# Tuning a nanobody against an archaeal MoaF-like protein

The target is a MoaF-like domain-containing protein from Archaea: MRDFVGTTFEHEWTEGAYTGVIYRVEFISDTMLRWTGIAGFAKGRSDIQKYTLQKINDTISQFSWLANDGLSVIITYNFVTMRSFGVISTKTEQHVLRGSLRKLNSQ

The starting binder is a nanobody: QVQLQESGGGLVQAGESLRLSCAASGGTSSIIAMGWFRQAPGKEREFVASIQVGDGSTYAMDFVKGRFTISRDNSKNTLYLQMNSLKPEDTAVYYCAAAVSSGSGSSGVFPIYWGQGTQVTVSS

This is the structural model for those sequences.
């Protein structure tokens, strides 16, 4: 499977508590990404996020990080089906999410 | 740790108004955005409206546009949702949520803190 570094995707959560949240994800490197909120709770915000990459196979990769106050984010992309799967955990709640991706032309 | 407490829910007739409040306490200086979500019986939780702490800009979903107004009193760390022209389909538990700044990035995509919820019931 091709390297996703340098590629931007538009990502939408379509199932779970964050349904309708849309953001762009630019993979700057295999440890850094930039997200930009397009719709829903994230709209109007942007930031750079350090992440841990785990390649599952040539088509599936997992991106994970810890954020302030114990938020755990695990997101899996399937680059063939263009589907995503998320587990977002806090100290008191866990949210299981499913979403979709669309590759954007990065120029 | 940030704690969020909602209040102001209740039973009202269609066409009436309610104002929800969410008091934030604890480490509130790290909050960058707050919002309201709702969950109707048998449905998934859904986003309603948000406000950015820094510049006060707001965003609301189309299904409440023109009827619901989100606002925040910075001096009291209190988030509000003014709900006008209520409809039976607005019946739900309403949750306050907050995102905080991250030393390593993007906690702002996802709320980290949730309130316990307040029930709004709109009868026809």
């Amino acid at each position: 499977m091709r390297d996703f570094v340098g590629t931007t995707f538009e990502h939408e959560w379509t199932e779970g508590a964050y349904t309708g949240v849309i953001y762009r994800v630019e993979f700057i490197s295999d440890t850094m990404l930039r997200w930009t909120g397009i719709a829903g709770f994230a709209k109007g915000r942007s930031d750079i996020q350090k992440y841990t990459l785990q390649k599952i196979n040539d088509t599936i990769s997992q991106f994970s990080w810890l954020a302030n106050d114990g938020l755990s984010v695990i997101i899996t992309y399937n680059f063939v089906t263009m589907r995503s799967f998320g587990v977002i955990s806090t100290k008191t709640e866990q949210h299981v999410l499913r979403g979709s991706l669309r590759k954007l032309n990065s120029q | 740790q940030v704690q969020l407490q909602e209040s102001g829910g209740g039973l009202v007739q269609a066409g009436e108004s309610l104002r929800l409040s969410c008091a934030a306490s604890g480490g509130t200086s790290s909050i960058i955005a707050m919002g309201w979500f709702r969950q109707a019986p048998g449905k998934e939780r859904e986003f309603v409206a948000s406000i950015q702490v820094g510049d006060g800009s707001t965003y609301a979903m189309d299904f409440v546009k023109g009827r619901f107004t989100i606002s925040r009193d910075n001096s009291k760390n209190t988030l509000y949702l003014q709900m006008n022209s209520l409809k039976p389909e607005d019946t739900a538990v309403y949750y306050c949520a907050a995102a905080v700044s991250s030393g390593s990035g993007s906690s702002g995509v996802f709320p980290i803190y949730w309130g316990q919820g307040t029930q709004v019931t709109v009868s026809s």

The site lies mostly on the target's strands and loops, with aromatic residues such as Tyr18, Trp35 and Phe41 alongside charged Arg45, Asp69 and Glu93. The nanobody engages it chiefly through CDR3, helped by CDR2 and the framework.

All structures and outcomes here are computed, and none has been tested experimentally. Numbering is sequential along each chain. Substitutions are always in the binder, and each variant is compared with the incumbent, the best design so far.

## 1. Positions 99 and 102

Q: In CDR3, Ala99 rests on the target's Phe41, and Ser102 grazes its Ala67 and Asn68. What do Ala99 to Met and Ser102 to Thr bring?

A: Predicted affinity is about unchanged, so the starting design stays. Met99 still meets Phe41 and Thr102 settles against Asn68, apparently adding little.

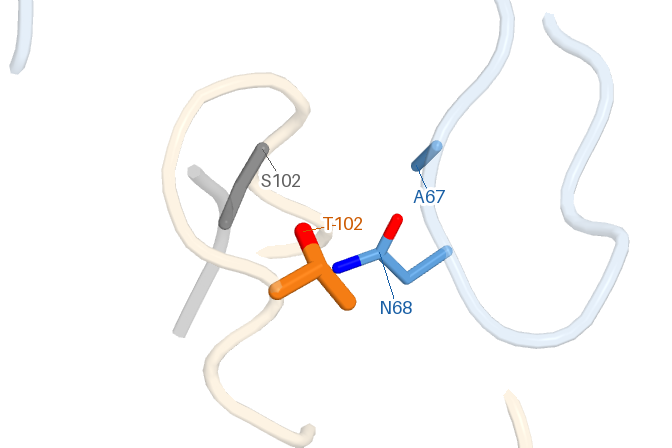
Ser102 to Thr by the target's Ala67 and Asn68, with old side chain gray, new orange and target residues blue. Each close-up shows one of several predicted models, with close polar atoms joined by dashes; the text counts only contacts that most of the models share.

## 2. Position 109

Q: Val109 lies against the target's Tyr23 and Trp35. How does Val109 to Ile fare?

A: It is expected to enhance affinity and becomes the incumbent. Ile109 has the same partners, and its extra carbon probably fills the space beside their rings better.

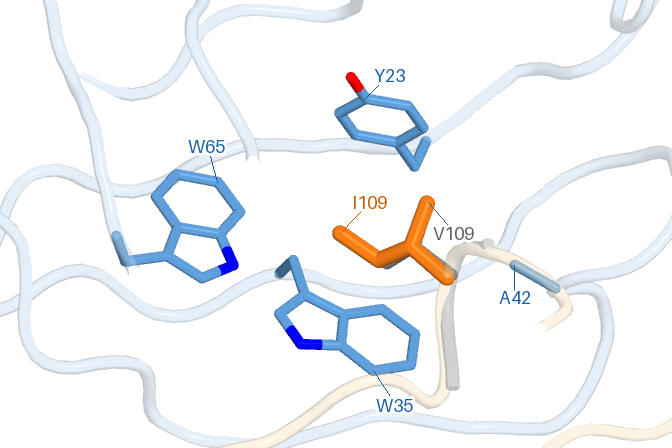
Val109 to Ile with the target's Tyr23 and Trp35.

## 3. Position 50

Q: Ser50 in CDR2 touches the target's Phe41. What follows from Ser50 to Tyr?

A: The substitution is expected to reduce affinity. Tyr50 hydrogen-bonds to the target backbone at Phe41 and Lys43, but the binder's Ala33 and Tyr59 each lose a contact. The ring may push its neighbours away.

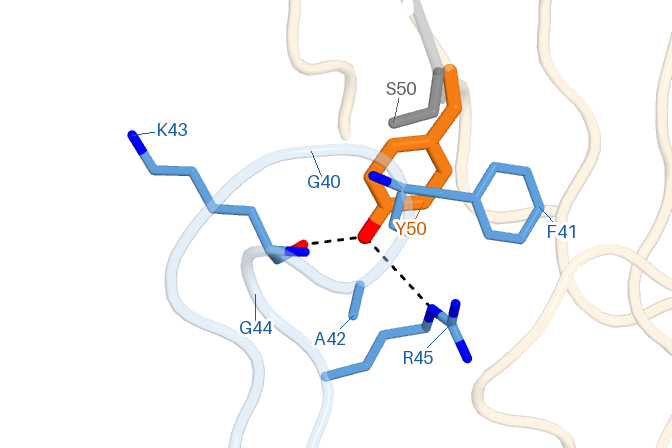
Ser50 to Tyr beside the target's Phe41 and Lys43.

## 4. Positions 32 and 52

Q: Ile32 in CDR1 skims the target's Arg45, while Gln52 in CDR2 lies against its Gly44 and Arg45. What about Ile32 to Phe with Gln52 to Asn?

A: Together they are expected to reduce affinity. Phe32 reaches Arg45, but Asn52 makes only glancing contact, and the binder's Ala33 and Gly108 lose their hold on that arginine. Either substitution could be responsible.

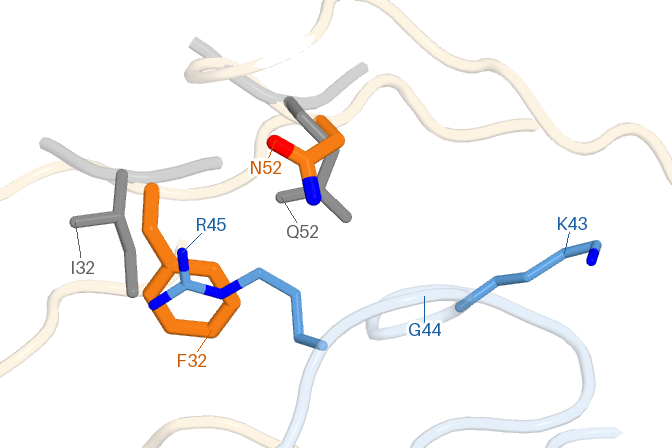
Gln52 to Asn and Ile32 to Phe near the target's Gly44 and Arg45.

## 5. Positions 97 and 113

Q: Ala97 has no steady target contact, and Tyr113 hydrogen-bonds to the target's Asp69. What happens with Ala97 to His and Tyr113 to Phe?

A: This variant is expected to reduce affinity sharply, and it yields no reliable binding arrangement. Phenylalanine lacks the hydroxyl for Asp69, and histidine may crowd the base of CDR3.

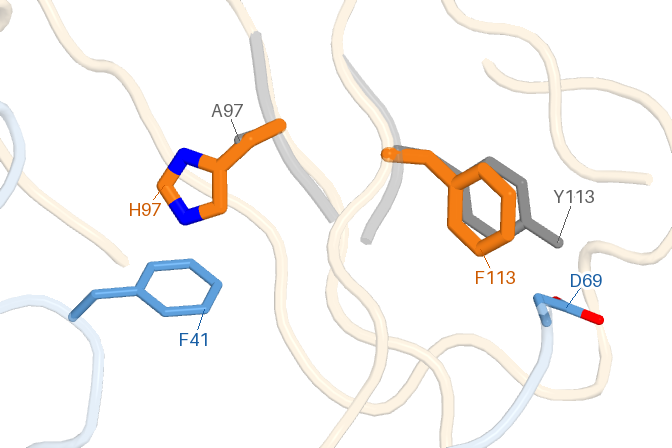
Ala97 to His and Tyr113 to Phe, overlaid on the earlier pose, with the target's Phe41 and Asp69.

## 6. Position 52

Q: Gln52 leans on the target's Gly44 and Arg45. What does Gln52 to Gly do?

A: It is expected to reduce affinity. Gly52 makes no lasting contact, which suggests that a side chain here is useful.

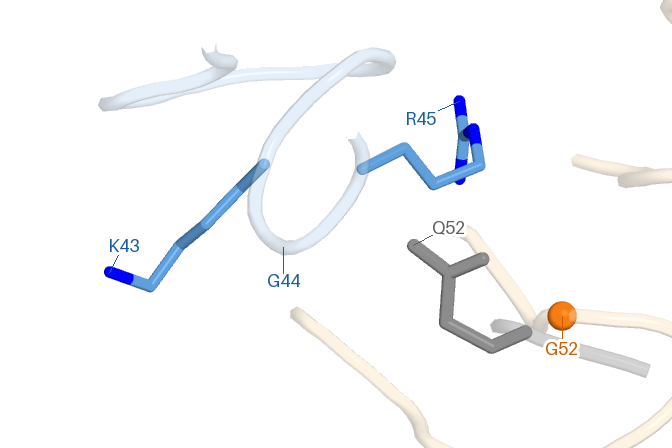
Gln52 to Gly by the target's Gly44 and Arg45.

## 7. Position 112

Q: Ile112 sits against the target's Leu71. Does Ile112 to Met change anything?

A: Expected affinity stays about level, and the incumbent remains. Met112 touches both Leu71 and Asp69, so this position seems to accept another hydrophobic shape.

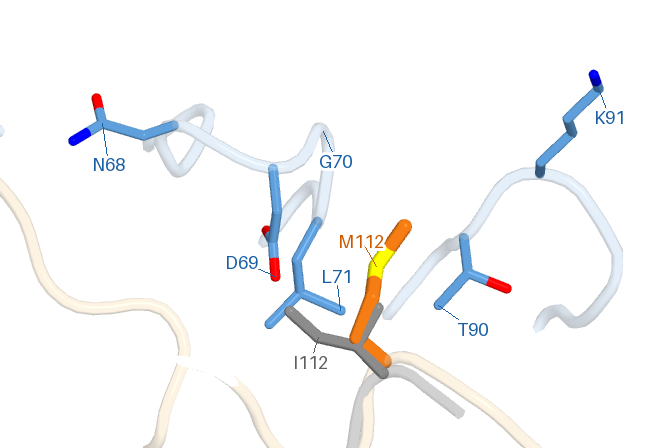
Ile112 to Met with the target's Asp69 and Leu71.

## 8. Positions 52 and 106

Q: Gln52 contacts the target's Gly44 and Arg45, and Ser106's backbone hydrogen-bonds to its Gln49. How do Gln52 to Glu and Ser106 to Val compare?

A: The pair is expected to reduce affinity. Glu52 forms a salt bridge with the target's Arg45, and Val106 meets its Gln49 and Trp65. Losing the backbone bond, along with the binder's Ala33 contact to that arginine, may outweigh these gains.

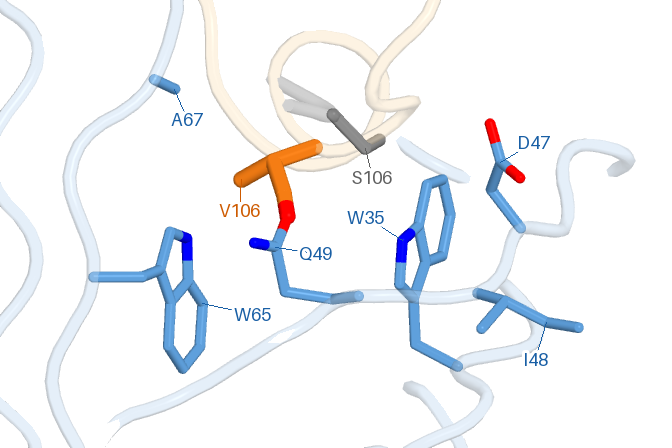
Ser106 to Val near the target's Gln49 and Trp65.

## 9. Position 108

Q: Gly108 hydrogen-bonds through its backbone to the target's Arg45. What comes of Gly108 to Pro?

A: No real change in affinity is predicted, and proline is not kept. The bond survives and the binder's Ser107 gains contacts with the target's Asp47. The loop apparently does not need glycine's flexibility.

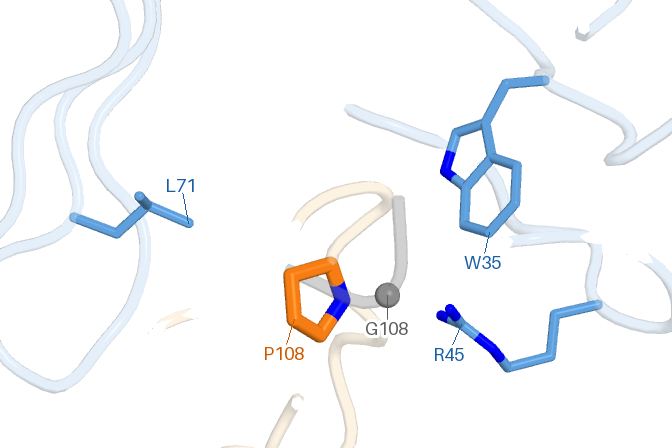
Gly108 to Pro with the target's Trp35 and Arg45.

## 10. Positions 97 and 108

Q: Ala97 stands clear of the target, while Gly108 bonds to the target's Arg45. What about Ala97 to Met with Gly108 to Asp?

A: These are expected to reduce affinity greatly. The binder adopts a different pose, with Met97 brushing the target's Ala17 and Asp108 against its Trp35, the Arg45 bond gone. Bulk at 97 or charge at 108 could be the cause.

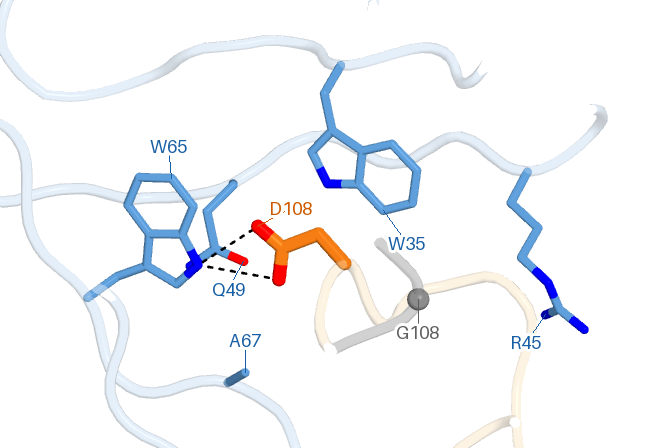
Gly108 to Asp near the target's Trp35 and Arg45.

## 11. Positions 106 and 108

Q: The backbones of Ser106 and Gly108 bond to the target's Gln49 and Arg45, respectively. How do Ser106 to Thr and Gly108 to Asn fare?

A: Predicted affinity is much the same, so neither is retained. Thr106 loses its bond, while Asn108 keeps its own and reaches the target's Leu71. The effects may cancel.

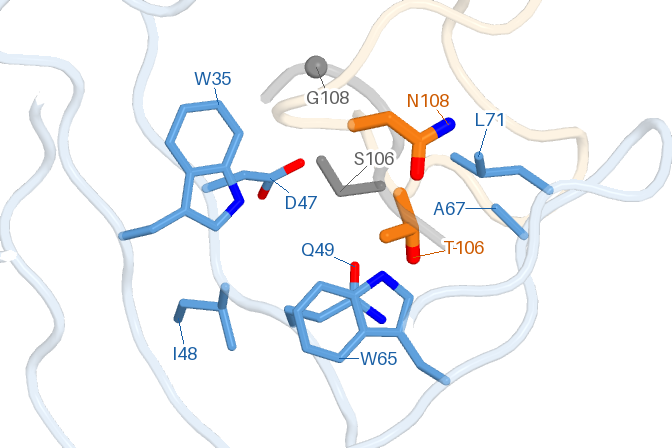
Ser106 to Thr and Gly108 to Asn with the target's Gln49 and Leu71.

## 12. Positions 52 and 110

Q: Gln52 meets the target's Gly44 and Arg45, and Phe110 nestles among its Tyr18, Val73 and Ile88. What follows from Gln52 to Asn with Phe110 to Tyr?

A: This pair is expected to enhance affinity, and both enter the incumbent. Tyr110 keeps the packing and adds hydrogen bonds to the target's Trp13 and Tyr23. Asn52 bonds to the target's Arg45 and Lys43 backbone, which it did not do alongside Phe32. Either set of bonds could explain the gain.

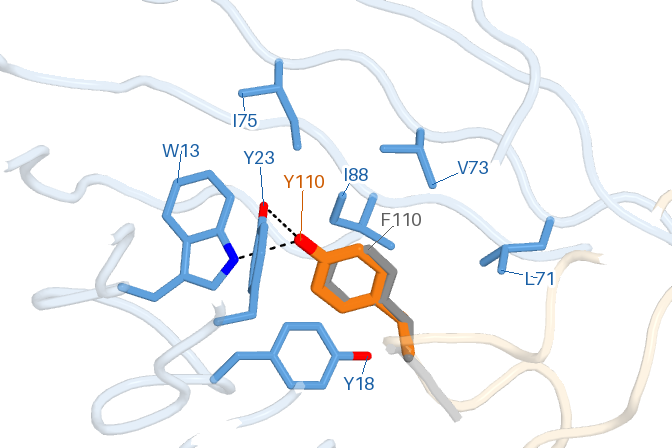
Phe110 to Tyr among the target's Trp13, Tyr18 and Tyr23.

## 13. Positions 101 and 108

Q: Ser101 now lacks steady target contact, and Gly108 still bonds to the target's Arg45. What do Ser101 to Pro and Gly108 to Arg do?

A: They are expected to reduce affinity severely, leaving no dependable model of the complex. Proline may distort CDR3, or the new arginine may repel the target's Arg45.

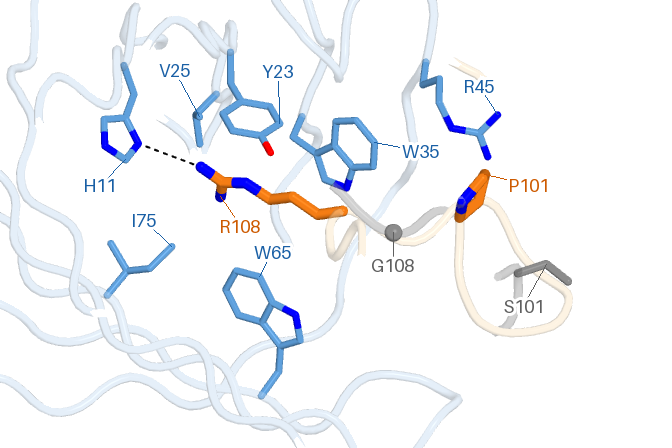
Gly108 to Arg and Ser101 to Pro, with the target's Trp35 and Arg45.

## 14. Positions 110 and 111

Q: Tyr110 bonds to the target's Trp13 and Tyr23, and Pro111 rests on its Tyr18 and Phe41. What about Tyr110 to Phe with Pro111 to Phe?

A: The variant is expected to reduce affinity steeply. Both rings find packing partners, but the two hydroxyl bonds vanish and the binder's Phe37 leaves the target's Phe41. Removing proline may also loosen the loop.

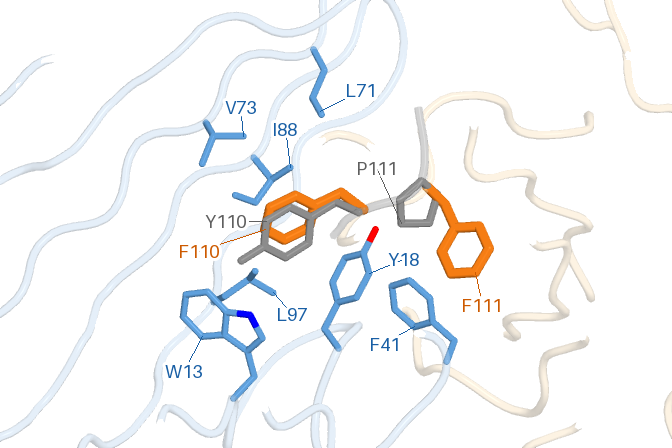
Tyr110 to Phe and Pro111 to Phe with the target's Trp13, Tyr18 and Phe41.

## 15. Positions 105 and 111

Q: Gly105 has no regular partner, while Pro111 contacts the target's Tyr18 and Phe41. How do Gly105 to Tyr and Pro111 to Leu fare?

A: They are expected to reduce affinity by a wide margin, and no convincing pose emerges. Both replace residues that can shape a turn, so CDR3 may lose its conformation.

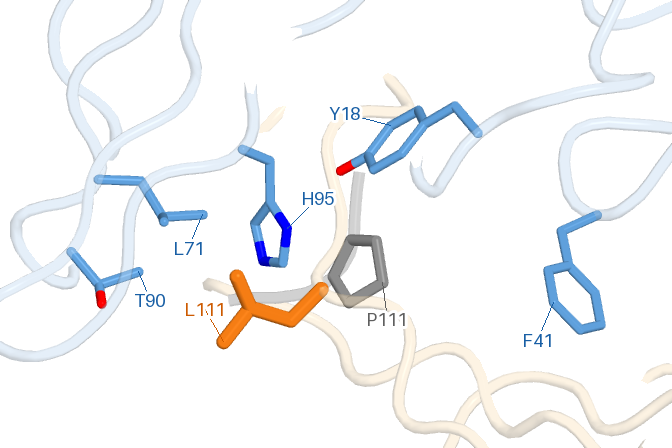
Pro111 to Leu by the target's Tyr18 and Phe41.

## 16. Positions 108 and 112

Q: Gly108 bonds to the target's Arg45, and Ile112 now touches its Asp69 and Leu71. What comes of Gly108 to Ala with Ile112 to Val?

A: The combination is expected to enhance affinity and becomes the incumbent. Ala108 preserves the backbone bond, Val112 adds the target's Thr90, and Tyr110 gains its Leu71. The loop may sit more snugly, though the credit cannot be divided.

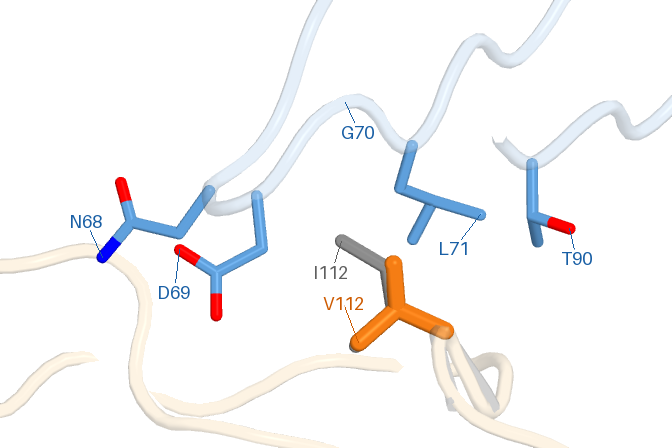
Ile112 to Val with the target's Asp69, Leu71 and Thr90.

## 17. Position 110

Q: Tyr110 bonds to the target's Trp13 and Tyr23 within a largely hydrophobic pocket. What does Tyr110 to Phe do alone?

A: It is expected to reduce affinity. Phe110 retains most of the packing but neither hydrogen bond. This isolates the hydroxyl and suggests that it contributed to the gain in variant 12.

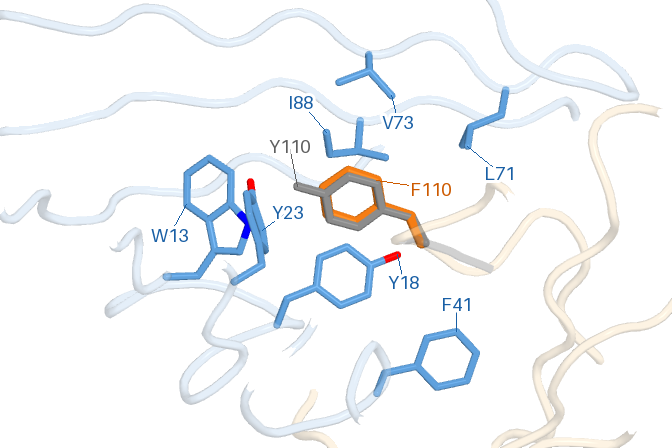
Tyr110 to Phe with the target's Trp13 and Tyr23.

## 18. Positions 110 and 113

Q: Tyr110 occupies that pocket, and Tyr113 bonds to the target's Asp69. What follows from Tyr110 to Asn with Tyr113 to Lys?

A: These are expected to reduce affinity drastically. The pose shifts, Asn110 bonds to the target's Arg45 instead, and Lys113 finds no steady partner. The salt bridge from the binder's own Arg45 to the target's Glu93 also breaks. Polar groups seem unable to stand in for the two rings.

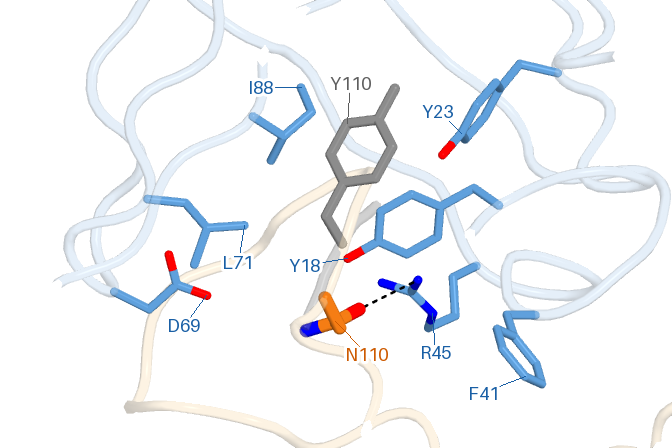
Tyr110 to Asn near the target's Tyr18, Tyr23 and Arg45.

## What this target wants

The best design is variant 16, with far better predicted affinity than the start and a confidently modelled interface. It carries Gln52 to Asn, Gly108 to Ala, Val109 to Ile, Phe110 to Tyr and Ile112 to Val: QVQLQESGGGLVQAGESLRLSCAASGGTSSIIAMGWFRQAPGKEREFVASINVGDGSTYAMDFVKGRFTISRDNSKNTLYLQMNSLKPEDTAVYYCAAAVSSGSGSSAIYPVYWGQGTQVTVSS

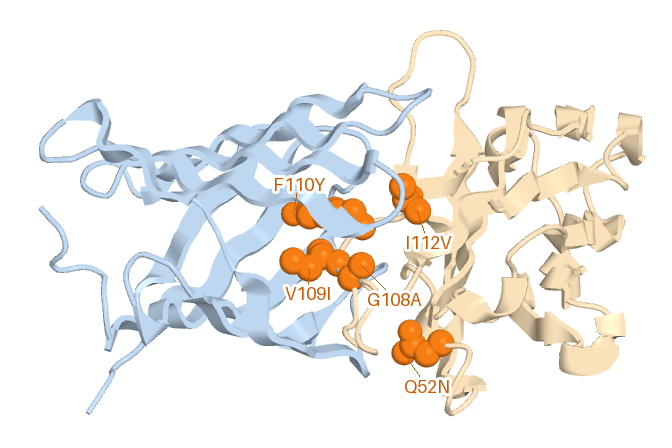
The final complex, with target pale blue, binder pale orange and substituted side chains as orange spheres.

The predictions favor an interface carried by binder positions 108 to 113. Single substitutions support isoleucine at 109, against the target's Tyr23 and Trp35, and tyrosine at 110, combining ring packing with bonds to its Trp13 and Tyr23. With evidence mainly from paired substitutions, they also favor an uncharged 108 whose backbone reaches the target's Arg45, proline at 111, a compact hydrophobic 112 and tyrosine at 113 facing its Asp69. In CDR2, they favor a small residue at 50 and a neutral amide at 52.

Avoid tyrosine at 50 and glycine at 52. Be wary of enlarging Ala97, putting charge at 108 or replacing Pro111 or Tyr113, since every such variant fares far worse in the predictions, though always with a second substitution present.